Minibinder variants against a Burkholderiales DNA-binding response regulator

The target is a DNA-binding response regulator from Burkholderiales, possibly one domain of it.

Target sequence: MTIAGPRFLLVDDHALFRMGLGLMLAERWPQALLTQAGTWAQALEHLRHQPVDLVMLDVHLPDGHGLSDLPALKAAAPQTRVLFMSGEVTADLIAQAREVGAEGFIPKSAQADDIVAAVQTLLRGETSFASLPYAALSTLQGGGGQGPRVPELAMLVSEAGPSFTELQLQILRYLGRGTPNKAIARQLGMSESAVRAEVSWITEWLQATSRQEAYDRAVARGLLPP

Starting minibinder: MSDEERRREMRKELRDMIATLQFLNQVVPIAERRVAAADDPELTKLARRQFEELKRFQAEYEELIEEKAEAFREVRRRIRRGGGRR

Co-folded model of the target and the binder:
Amino acid sequence: MTIAGPRFLLVDDHALFRMGLGLMLAERWPQALLTQAGTWAQALEHLRHQPVDLVMLDVHLPDGHGLSDLPALKAAAPQTRVLFMSGEVTADLIAQAREVGAEGFIPKSAQADDIVAAVQTLLRGETSFASLPYAALSTLQGGGGQGPRVPELAMLVSEAGPSFTELQLQILRYLGRGTPNKAIARQLGMSESAVRAEVSWITEWLQATSRQEAYDRAVARGLLPP
Amino acid sequence: MSDEERRREMRKELRDMIATLQFLNQVVPIAERRVAAADDPELTKLARRQFEELKRFQAEYEELIEEKAEAFREVRRRIRRGGGRR
Repeated sequence: MTIAGPRFLLVDDHALFRMGLGLMLAERWPQALLTQAGTWAQALEHLRHQPVDLVMLDVHLPDGHGLSDLPALKAAAPQTRVLFMSGEVTADLIAQAREVGAEGFIPKSAQADDIVAAVQTLLRGETSFASLPYAALSTLQGGGGQGPRVPELAMLVSEAGPSFTELQLQILRYLGRGTPNKAIARQLGMSESAVRAEVSWITEWLQATSRQEAYDRAVARGLLPP
Repeated sequence: MSDEERRREMRKELRDMIATLQFLNQVVPIAERRVAAADDPELTKLARRQFEELKRFQAEYEELIEEKAEAFREVRRRIRRGGGRR
């Protein structure tokens, strides 16, 4: 019995990004069929003529709007599943991806293992949508092989400047109680690794040297009641 | 275009570029492993070309990001100077 590999269509306007993504997928699925498109029009043309199991789709393309144009893709290829990839991730973008019928959404900054896990989930017929805390953390930590200037640059463009998200405030409250990361993860429906990364990011922003100091500084800045 | 609008657009662009760099930082080691794992001269040549292209892109992108980051910091400084009086 021969098992055919999955058929991927990689849609992004950066050729070297598509090459890198293809290498990542081929490492996990050596028998995968990998096709590429640099534009929305090219992606639709391919889908009209060849079956595809999963499209990995950039939200921003030079000739289209991935979110607004997804119904046309689904009409052309109703069996094809869609995973959006984006450098910018907001609650609104994630919600829009769900509403237009995508099966998943993941930040481009995601860890390689998490990208592979999302692809596996979609190939099984399930959905995979990154949470906002994950998207924020993946921006700060990046994938393996992180360069020395990426954390500094990520903080420069962070949306969490003068105030923290509600999730981050919830984590801060647990830090003040001395709650270990495993318990925080259970309470918030997060992985322990995601909580650890969020705590690290919070303490760096507050320039704190301990979990208790992070809480104390947040209270002193008026972000939390004592 | 106002400085606030320029800042917002620059942040979005820079964030997307940084995410691309973070992705490249993960892929370059994969490409390097493929060079080491190839046991056929033609596969080795292909794998090495891919690795070198990705490393070149990574380096060029780091330089471009630094230029864009400095422009973004300048816009932020202008906003702070004007906003601090309001």

All structures and binding effects described here come from computation rather than measurement.

Variant 1. R15Q and Q26L alter the binder's first helix, and R73F its second. On the target, Arg15 touches Gly87, Glu88 and Val157, Gln26 hydrogen-bonds to the backbone of Ala110 and Ala112, and Arg73 pairs with Glu152. The variant ranks far worse than the start, which remains the working design. No reliable bound arrangement emerges. Leucine and phenylalanine cannot make the old polar bonds, a possible cause, but no substitution can be singled out.

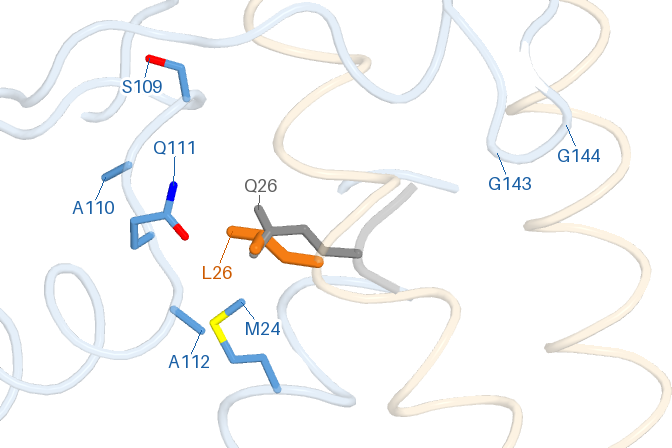
Q26L near target Ala110, Gln111 and Ala112, with the old side chain gray, the new one orange and target residues blue. Only one of the repeated predictions is pictured each time, with dashes for its possible hydrogen bonds; only those that persist from model to model count as bonds in the text.

Variant 2. N25L replaces a first-helix asparagine that rests against target Gly145. This ranks better, and Leu25 enters the working design. The leucine lies against target Gln146 and binder Val27 gains target Leu23, although binder Asp16 and Ala19 lose some contacts. Leucine favors a helix more than asparagine does and offers more nonpolar surface, either of which could help.

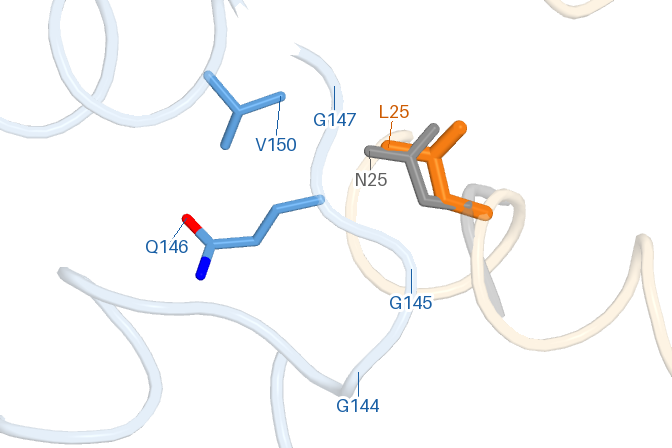
N25L beside target Gly145, Gln146 and Gly147.

Variant 3. Q26S comes with P41S and I65V in the second helix. Gln26 bonds to the backbone of target Ala110 and Ala112, Ile65 contacts target Leu153, and Pro41 has no lasting partner on the target. The combination ranks far worse and is dropped. Ser26 and Val65 only graze their neighbors, and Ser41 stays out of contact. Both shortened interface residues may lack the reach needed, though their effects cannot be separated.

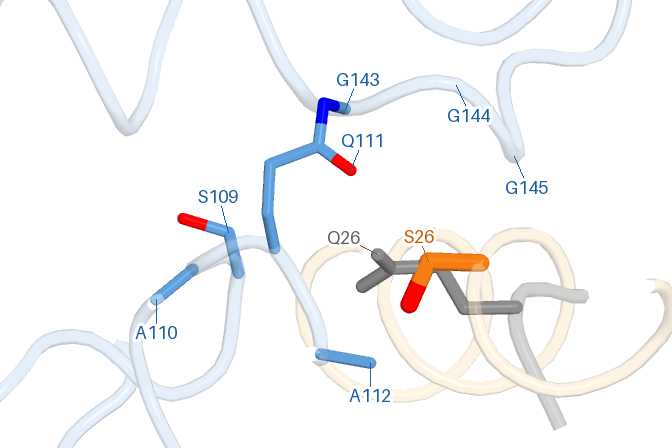
Q26S beside target Ala110, Gln111 and Ala112.

Variant 4. The substitutions are I18G, R33S and R76Q. Ile18 sits against target Leu153 and Val157, Arg33 forms a salt bridge with target Glu27, and Arg76 brushes target Leu156. The result ranks far worse and is discarded. Gly18 keeps only faint contacts, Ser33 leaves Glu27 to binder Arg34, and Gln76 still brushes Leu156. Glycine removes hydrophobic surface and tends to loosen a helix, making it a plausible but unconfirmed culprit.

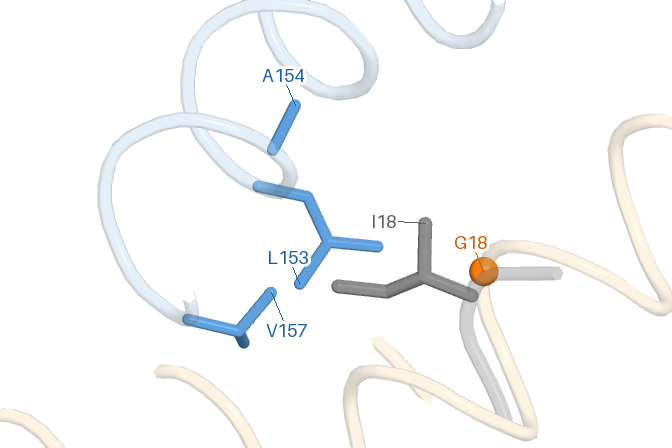
I18G facing target Leu153, Ala154 and Val157.

Variant 5. D16N, A19E and F23Y all fall in the first helix. On the target, Asp16 pairs with Lys108 while lying near Asp58, Ala19 touches Gly87, and Phe23 nestles among Phe17, Gly20, Leu21, Met24 and Ile115. Together they rank far worse, so the working design stands. The binder moves, Asn16 and Glu19 find no stable partners, and Tyr23 bonds to the backbone of target Phe17 and Leu21 but loses Ile115. A hydroxyl may suit this nonpolar pocket poorly, and the lost salt bridge could also matter.

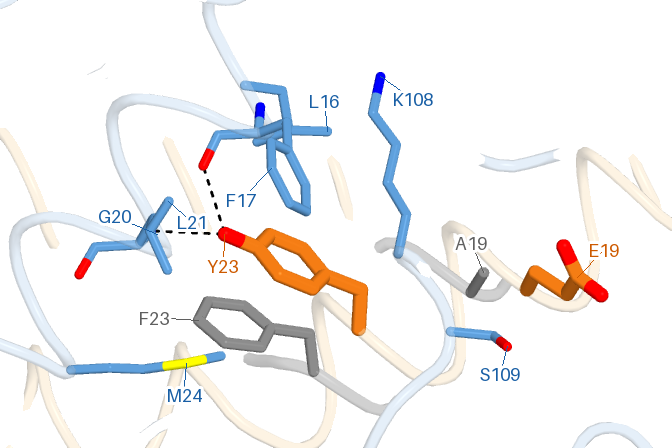
F23Y and A19E with target Phe17, Leu21, Met24 and Lys108.

Variant 6. R15A trims an arginine that contacts target Gly87, Glu88 and Val157 and hydrogen-bonds to the Val157 backbone. The variant ranks about the same and is not adopted. Ala15 retains only a contact with Val157. The arginine's other interactions apparently add little, perhaps because fixing a long, flexible side chain costs about as much as it returns.

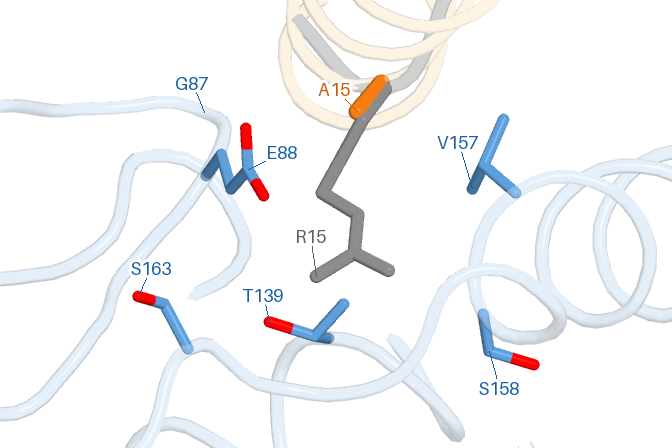
R15A near target Gly87, Glu88 and Val157.

Variant 7. L24S changes a first-helix leucine in marginal contact with target Leu16 and Phe17. It ranks better, and Ser24 joins Leu25 in the working design. The serine sits closely against Leu16, while binder Thr20, Glu53 and Phe57 gain contacts with target Leu16, Met19 and Ala15, respectively. Binder Ala19 and Gln22 give up some of theirs. The smaller side chain may let both helices settle against this target helix.

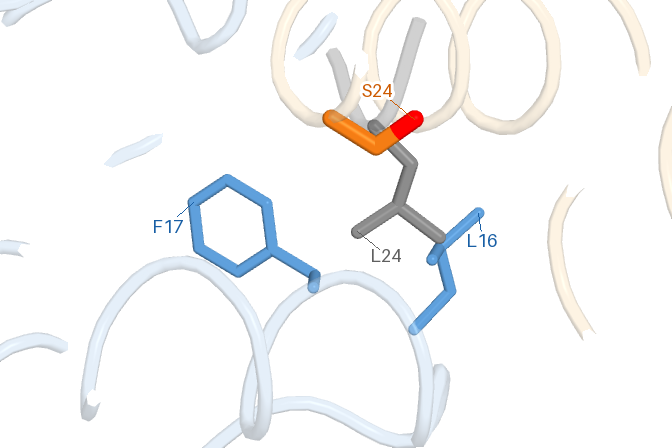
L24S next to target Leu16 and Phe17.

Variant 8. Q58I puts a branched, nonpolar residue in the second helix, where glutamine touches target Leu16. The ranking is essentially unchanged, and Gln58 stays. Ile58 also meets Leu16, but binder Phe57 loses target Ala15 and Leu16, and binder Arg34 loses target Leu23. Any benefit from the added hydrophobicity may be offset by those losses.

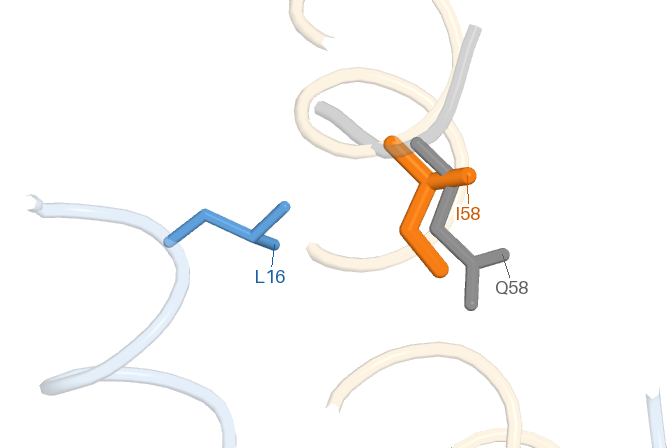
Q58I beside target Leu16.

Variant 9. L14W enlarges a first-helix residue that leans on target Val157. This ranks level with the working design and is not kept. The binder repositions, with Trp14 against target Glu159 and Ala160. Binder Glu4 and Arg8 form salt bridges with target Arg173 and Glu166, while binder Ile18 and Gln22 part from target Leu153 and Val150. The large ring seems to exchange one set of contacts for another.

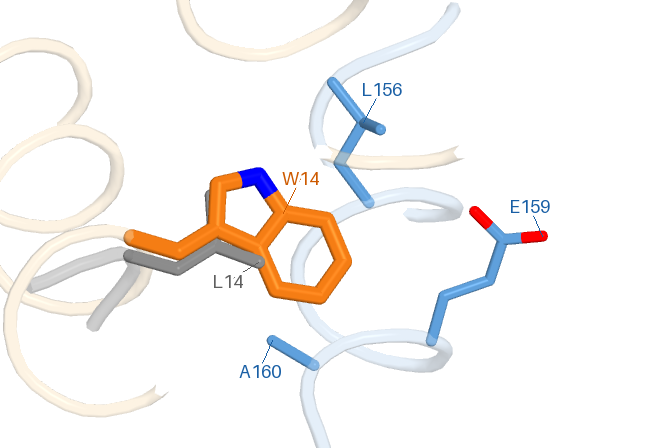
L14W near target Leu156, Glu159 and Ala160, with the old binder laid onto the new pose.

Variant 10. K12R and T20V in the first helix accompany E62G in the second. On the target, Lys12 skims Glu88, Thr20 contacts His14, Leu16 and Phe17, and Glu62 skims Gln146 and Gly147. The variant ranks better, and all three pass into the working design. Arg12 reaches target His60, Val20 keeps the threonine's partners, and Gly62 lies just within reach of target Pro148. Binder Arg15 gains a salt bridge with Glu88. Swapping a hydroxyl for a methyl beside Leu16 and Phe17 is chemically sensible, but the credit belongs to the set.

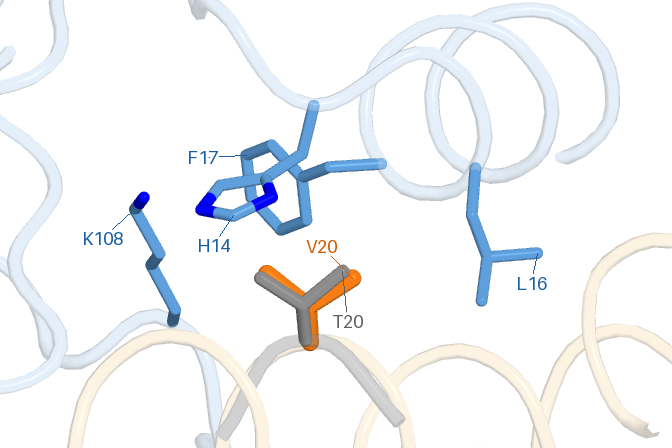
T20V against target His14, Leu16 and Phe17.

Variant 11. R15A is combined with Y61F and F72Y in the second helix. On the target, Arg15 contacts Gly87, Glu88 and Val157, Tyr61 touches Leu16 and hydrogen-bonds to His14, and Phe72 covers Leu156 and Val157. The trio ranks about the same and is set aside. Ala15 holds only Val157, Phe61 touches His14 and Leu16 without the bond, and Tyr72 keeps Leu156. Binder Arg11 takes over the salt bridge to Glu88. Such compensation and the retained rings may explain the tolerance.

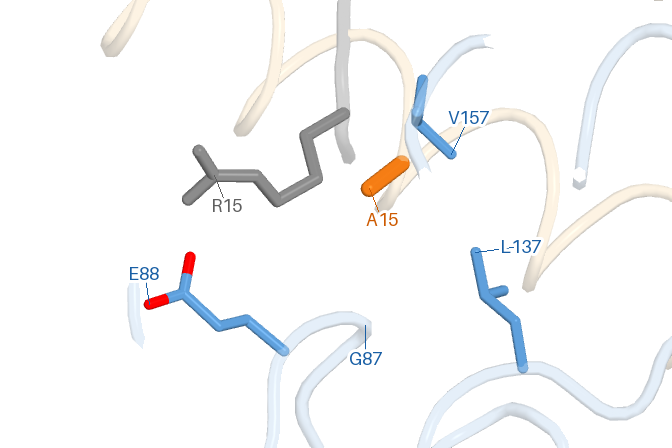
R15A with target Gly87, Glu88, Leu137 and Val157.

Variant 12. I18V removes one carbon from the isoleucine contacting target Leu153 and Val157. It ranks no differently to speak of, and Ile18 remains. Val18 keeps Leu153, but positions 11, 14 and 18 of the binder all lose Val157, and binder Arg11 loses its salt bridge to target Glu159. Unlike the earlier glycine, valine may preserve enough nonpolar bulk here.

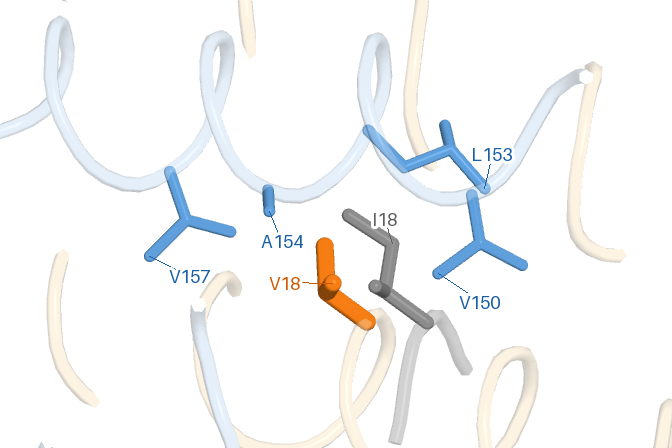
I18V facing target Val150, Leu153 and Val157.

Variant 13. E66R reverses the charge of a second-helix residue lying against target Pro148. The variant ranks on a par with the working design, which is retained. Arg66 pairs with target Glu152 and the binder settles differently. Its Arg11 and Arg15 bond to the backbone of target Ala160 and Gly161, while Arg11 loses target Val157 and Glu159. The gains and losses appear to cancel.

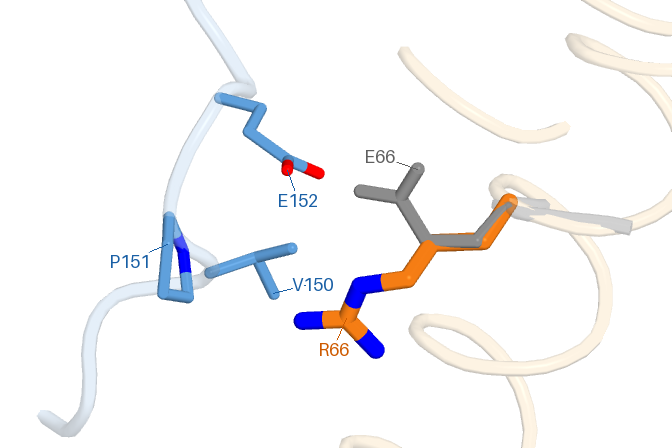
E66R near target Val150, Pro151 and Glu152, with the old binder laid onto the new pose.

Variant 14. S24D, I30H and R34E alter the later part of the first helix. On the target, Ser24 touches Leu16, Ile30 meets Met24 and Glu27, and Arg34 lies along Leu23. This set ranks far worse and is not carried forward. The binder is displaced, with Asp24 bonding to the backbone of target Gly20, His30 bonding to target Asp113, and Glu34 only just reaching target Glu27 and Arg28. The new bonds may not repay placing polar groups against a largely nonpolar helix, though no single cause is isolated.

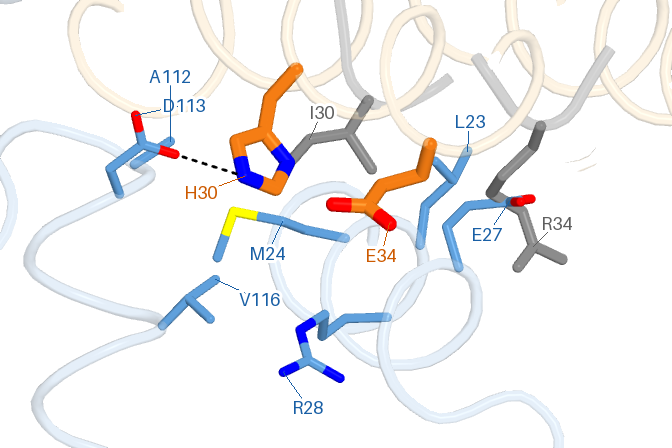
I30H and R34E near target Leu23, Met24, Glu27 and Asp113.

Variant 15. R15A is made alone on the current working design, where Arg15 has a salt bridge to target Glu88 as well as its contacts with target Gly87 and Val157. It ranks about the same, and the arginine stays. Ala15 merely grazes Gly87, and binder Ile65 slips off target Leu153. Even with the salt bridge, Arg15 seems dispensable.

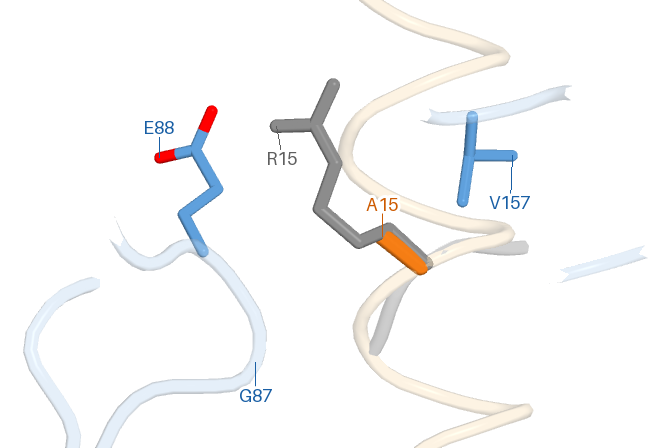
R15A beside target Gly87, Glu88 and Val157.

Variant 16. I65T places a smaller, polar residue where the second helix meets target Leu153. The variant ranks far worse, so Ile65 is kept. The complex can no longer be modelled with confidence. Together with the variant containing Val65, this suggests a need for isoleucine's full nonpolar bulk. Since the Leu153 contact lapsed harmlessly in variant 15, Ile65 may also support the binder's own fold.

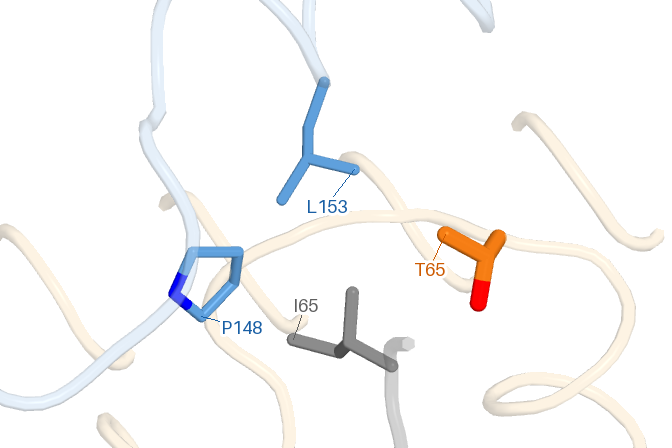
I65T near target Pro148 and Leu153, with the variant laid onto the earlier design's pose.

Variant 17. D16K reverses the charge of an aspartate that hydrogen-bonds to target His14 and pairs with target Lys108, close to the target's acidic Asp13 and Asp58. It ranks worse and is dropped. Lys16 bonds to target His60 and touches target Gly87, while binder Arg12 loses His60. The links to His14 and Lys108 probably outweigh any repulsion from the neighboring acids, which also fits the variant containing Asn16.

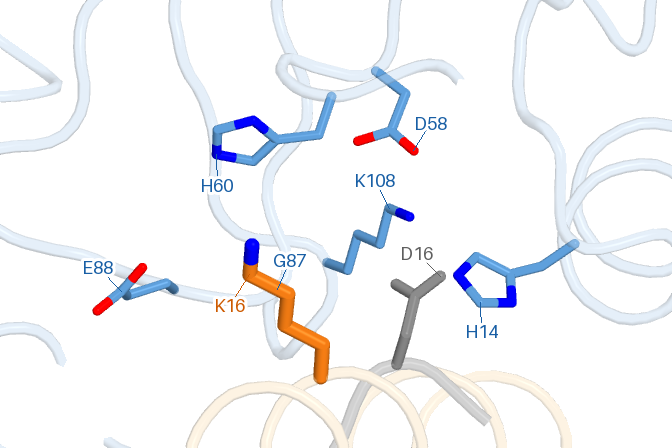
D16K among target His14, Asp58, His60 and Lys108.

Variant 18. F72G removes the second-helix ring that covers target Leu156 and Val157. The result ranks far worse, and Phe72 is retained. No dependable placement of the binder is found. Tyrosine was tolerated here in combination, so the likely need is for a large side chain over this hydrophobic patch, although glycine may also weaken the helix.

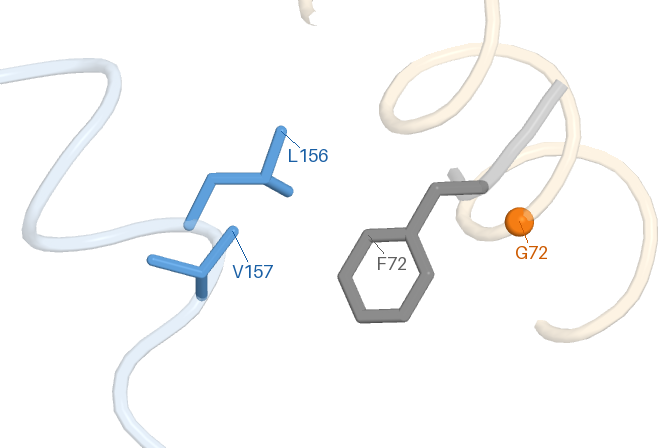
F72G near target Leu156 and Val157, with the variant laid onto the earlier design's pose.

The best design overall is variant 10, carrying K12R, T20V, L24S, N25L and E62G. It ranks far better than the start, and its interface is predicted with confidence.

Final sequence: MSDEERRREMRRELRDMIAVLQFSLQVVPIAERRVAAADDPELTKLARRQFEELKRFQAEYGELIEEKAEAFREVRRRIRRGGGRR

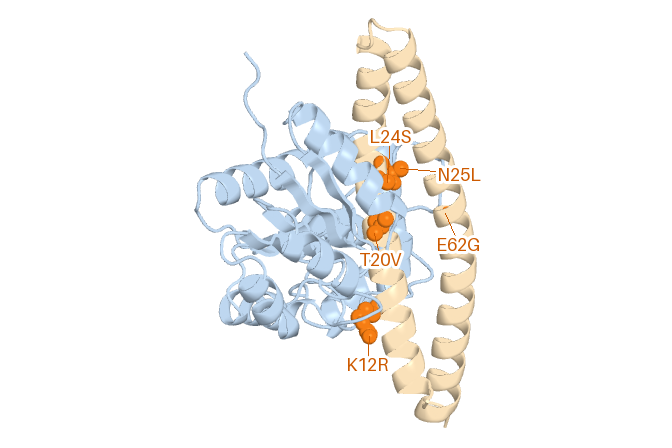
The final complex, with the target pale blue, the binder pale orange and side chains that differ from the start as orange spheres.

The predictions favor a binder that covers two hydrophobic areas of this target. At target Leu153, Leu156 and Val157, they favor isoleucine at binder position 65, an aromatic ring at 72, and isoleucine or valine at 18. Along the target's surface from His14 to Met24, the favored design places Phe23 in the nonpolar pocket, with Val20, Val27, Ile30, Phe57 and Tyr61 covering the surroundings. Single substitutions support a small serine at binder position 24 and leucine at 25, whereas Arg12, Val20 and Gly62 are supported only as a group.

Among polar contacts, the predictions favor binder Asp16 facing target His14 and Lys108. Binder Gln26, bonded to the backbone of target Ala110 and Ala112, also looks worth keeping, though it was changed only in combinations. Binder positions 14, 15, 58 and 66 accept the alternatives tried without gain, so an extra salt bridge or a larger side chain is not in itself an advantage. The clearest things to avoid are threonine at binder position 65, glycine at 72 and lysine at 16. Evidence from combinations also cautions against glycine at 18, tyrosine at 23, and new polar or acidic groups at 24, 30 and 34 beyond the serine and arginine already there.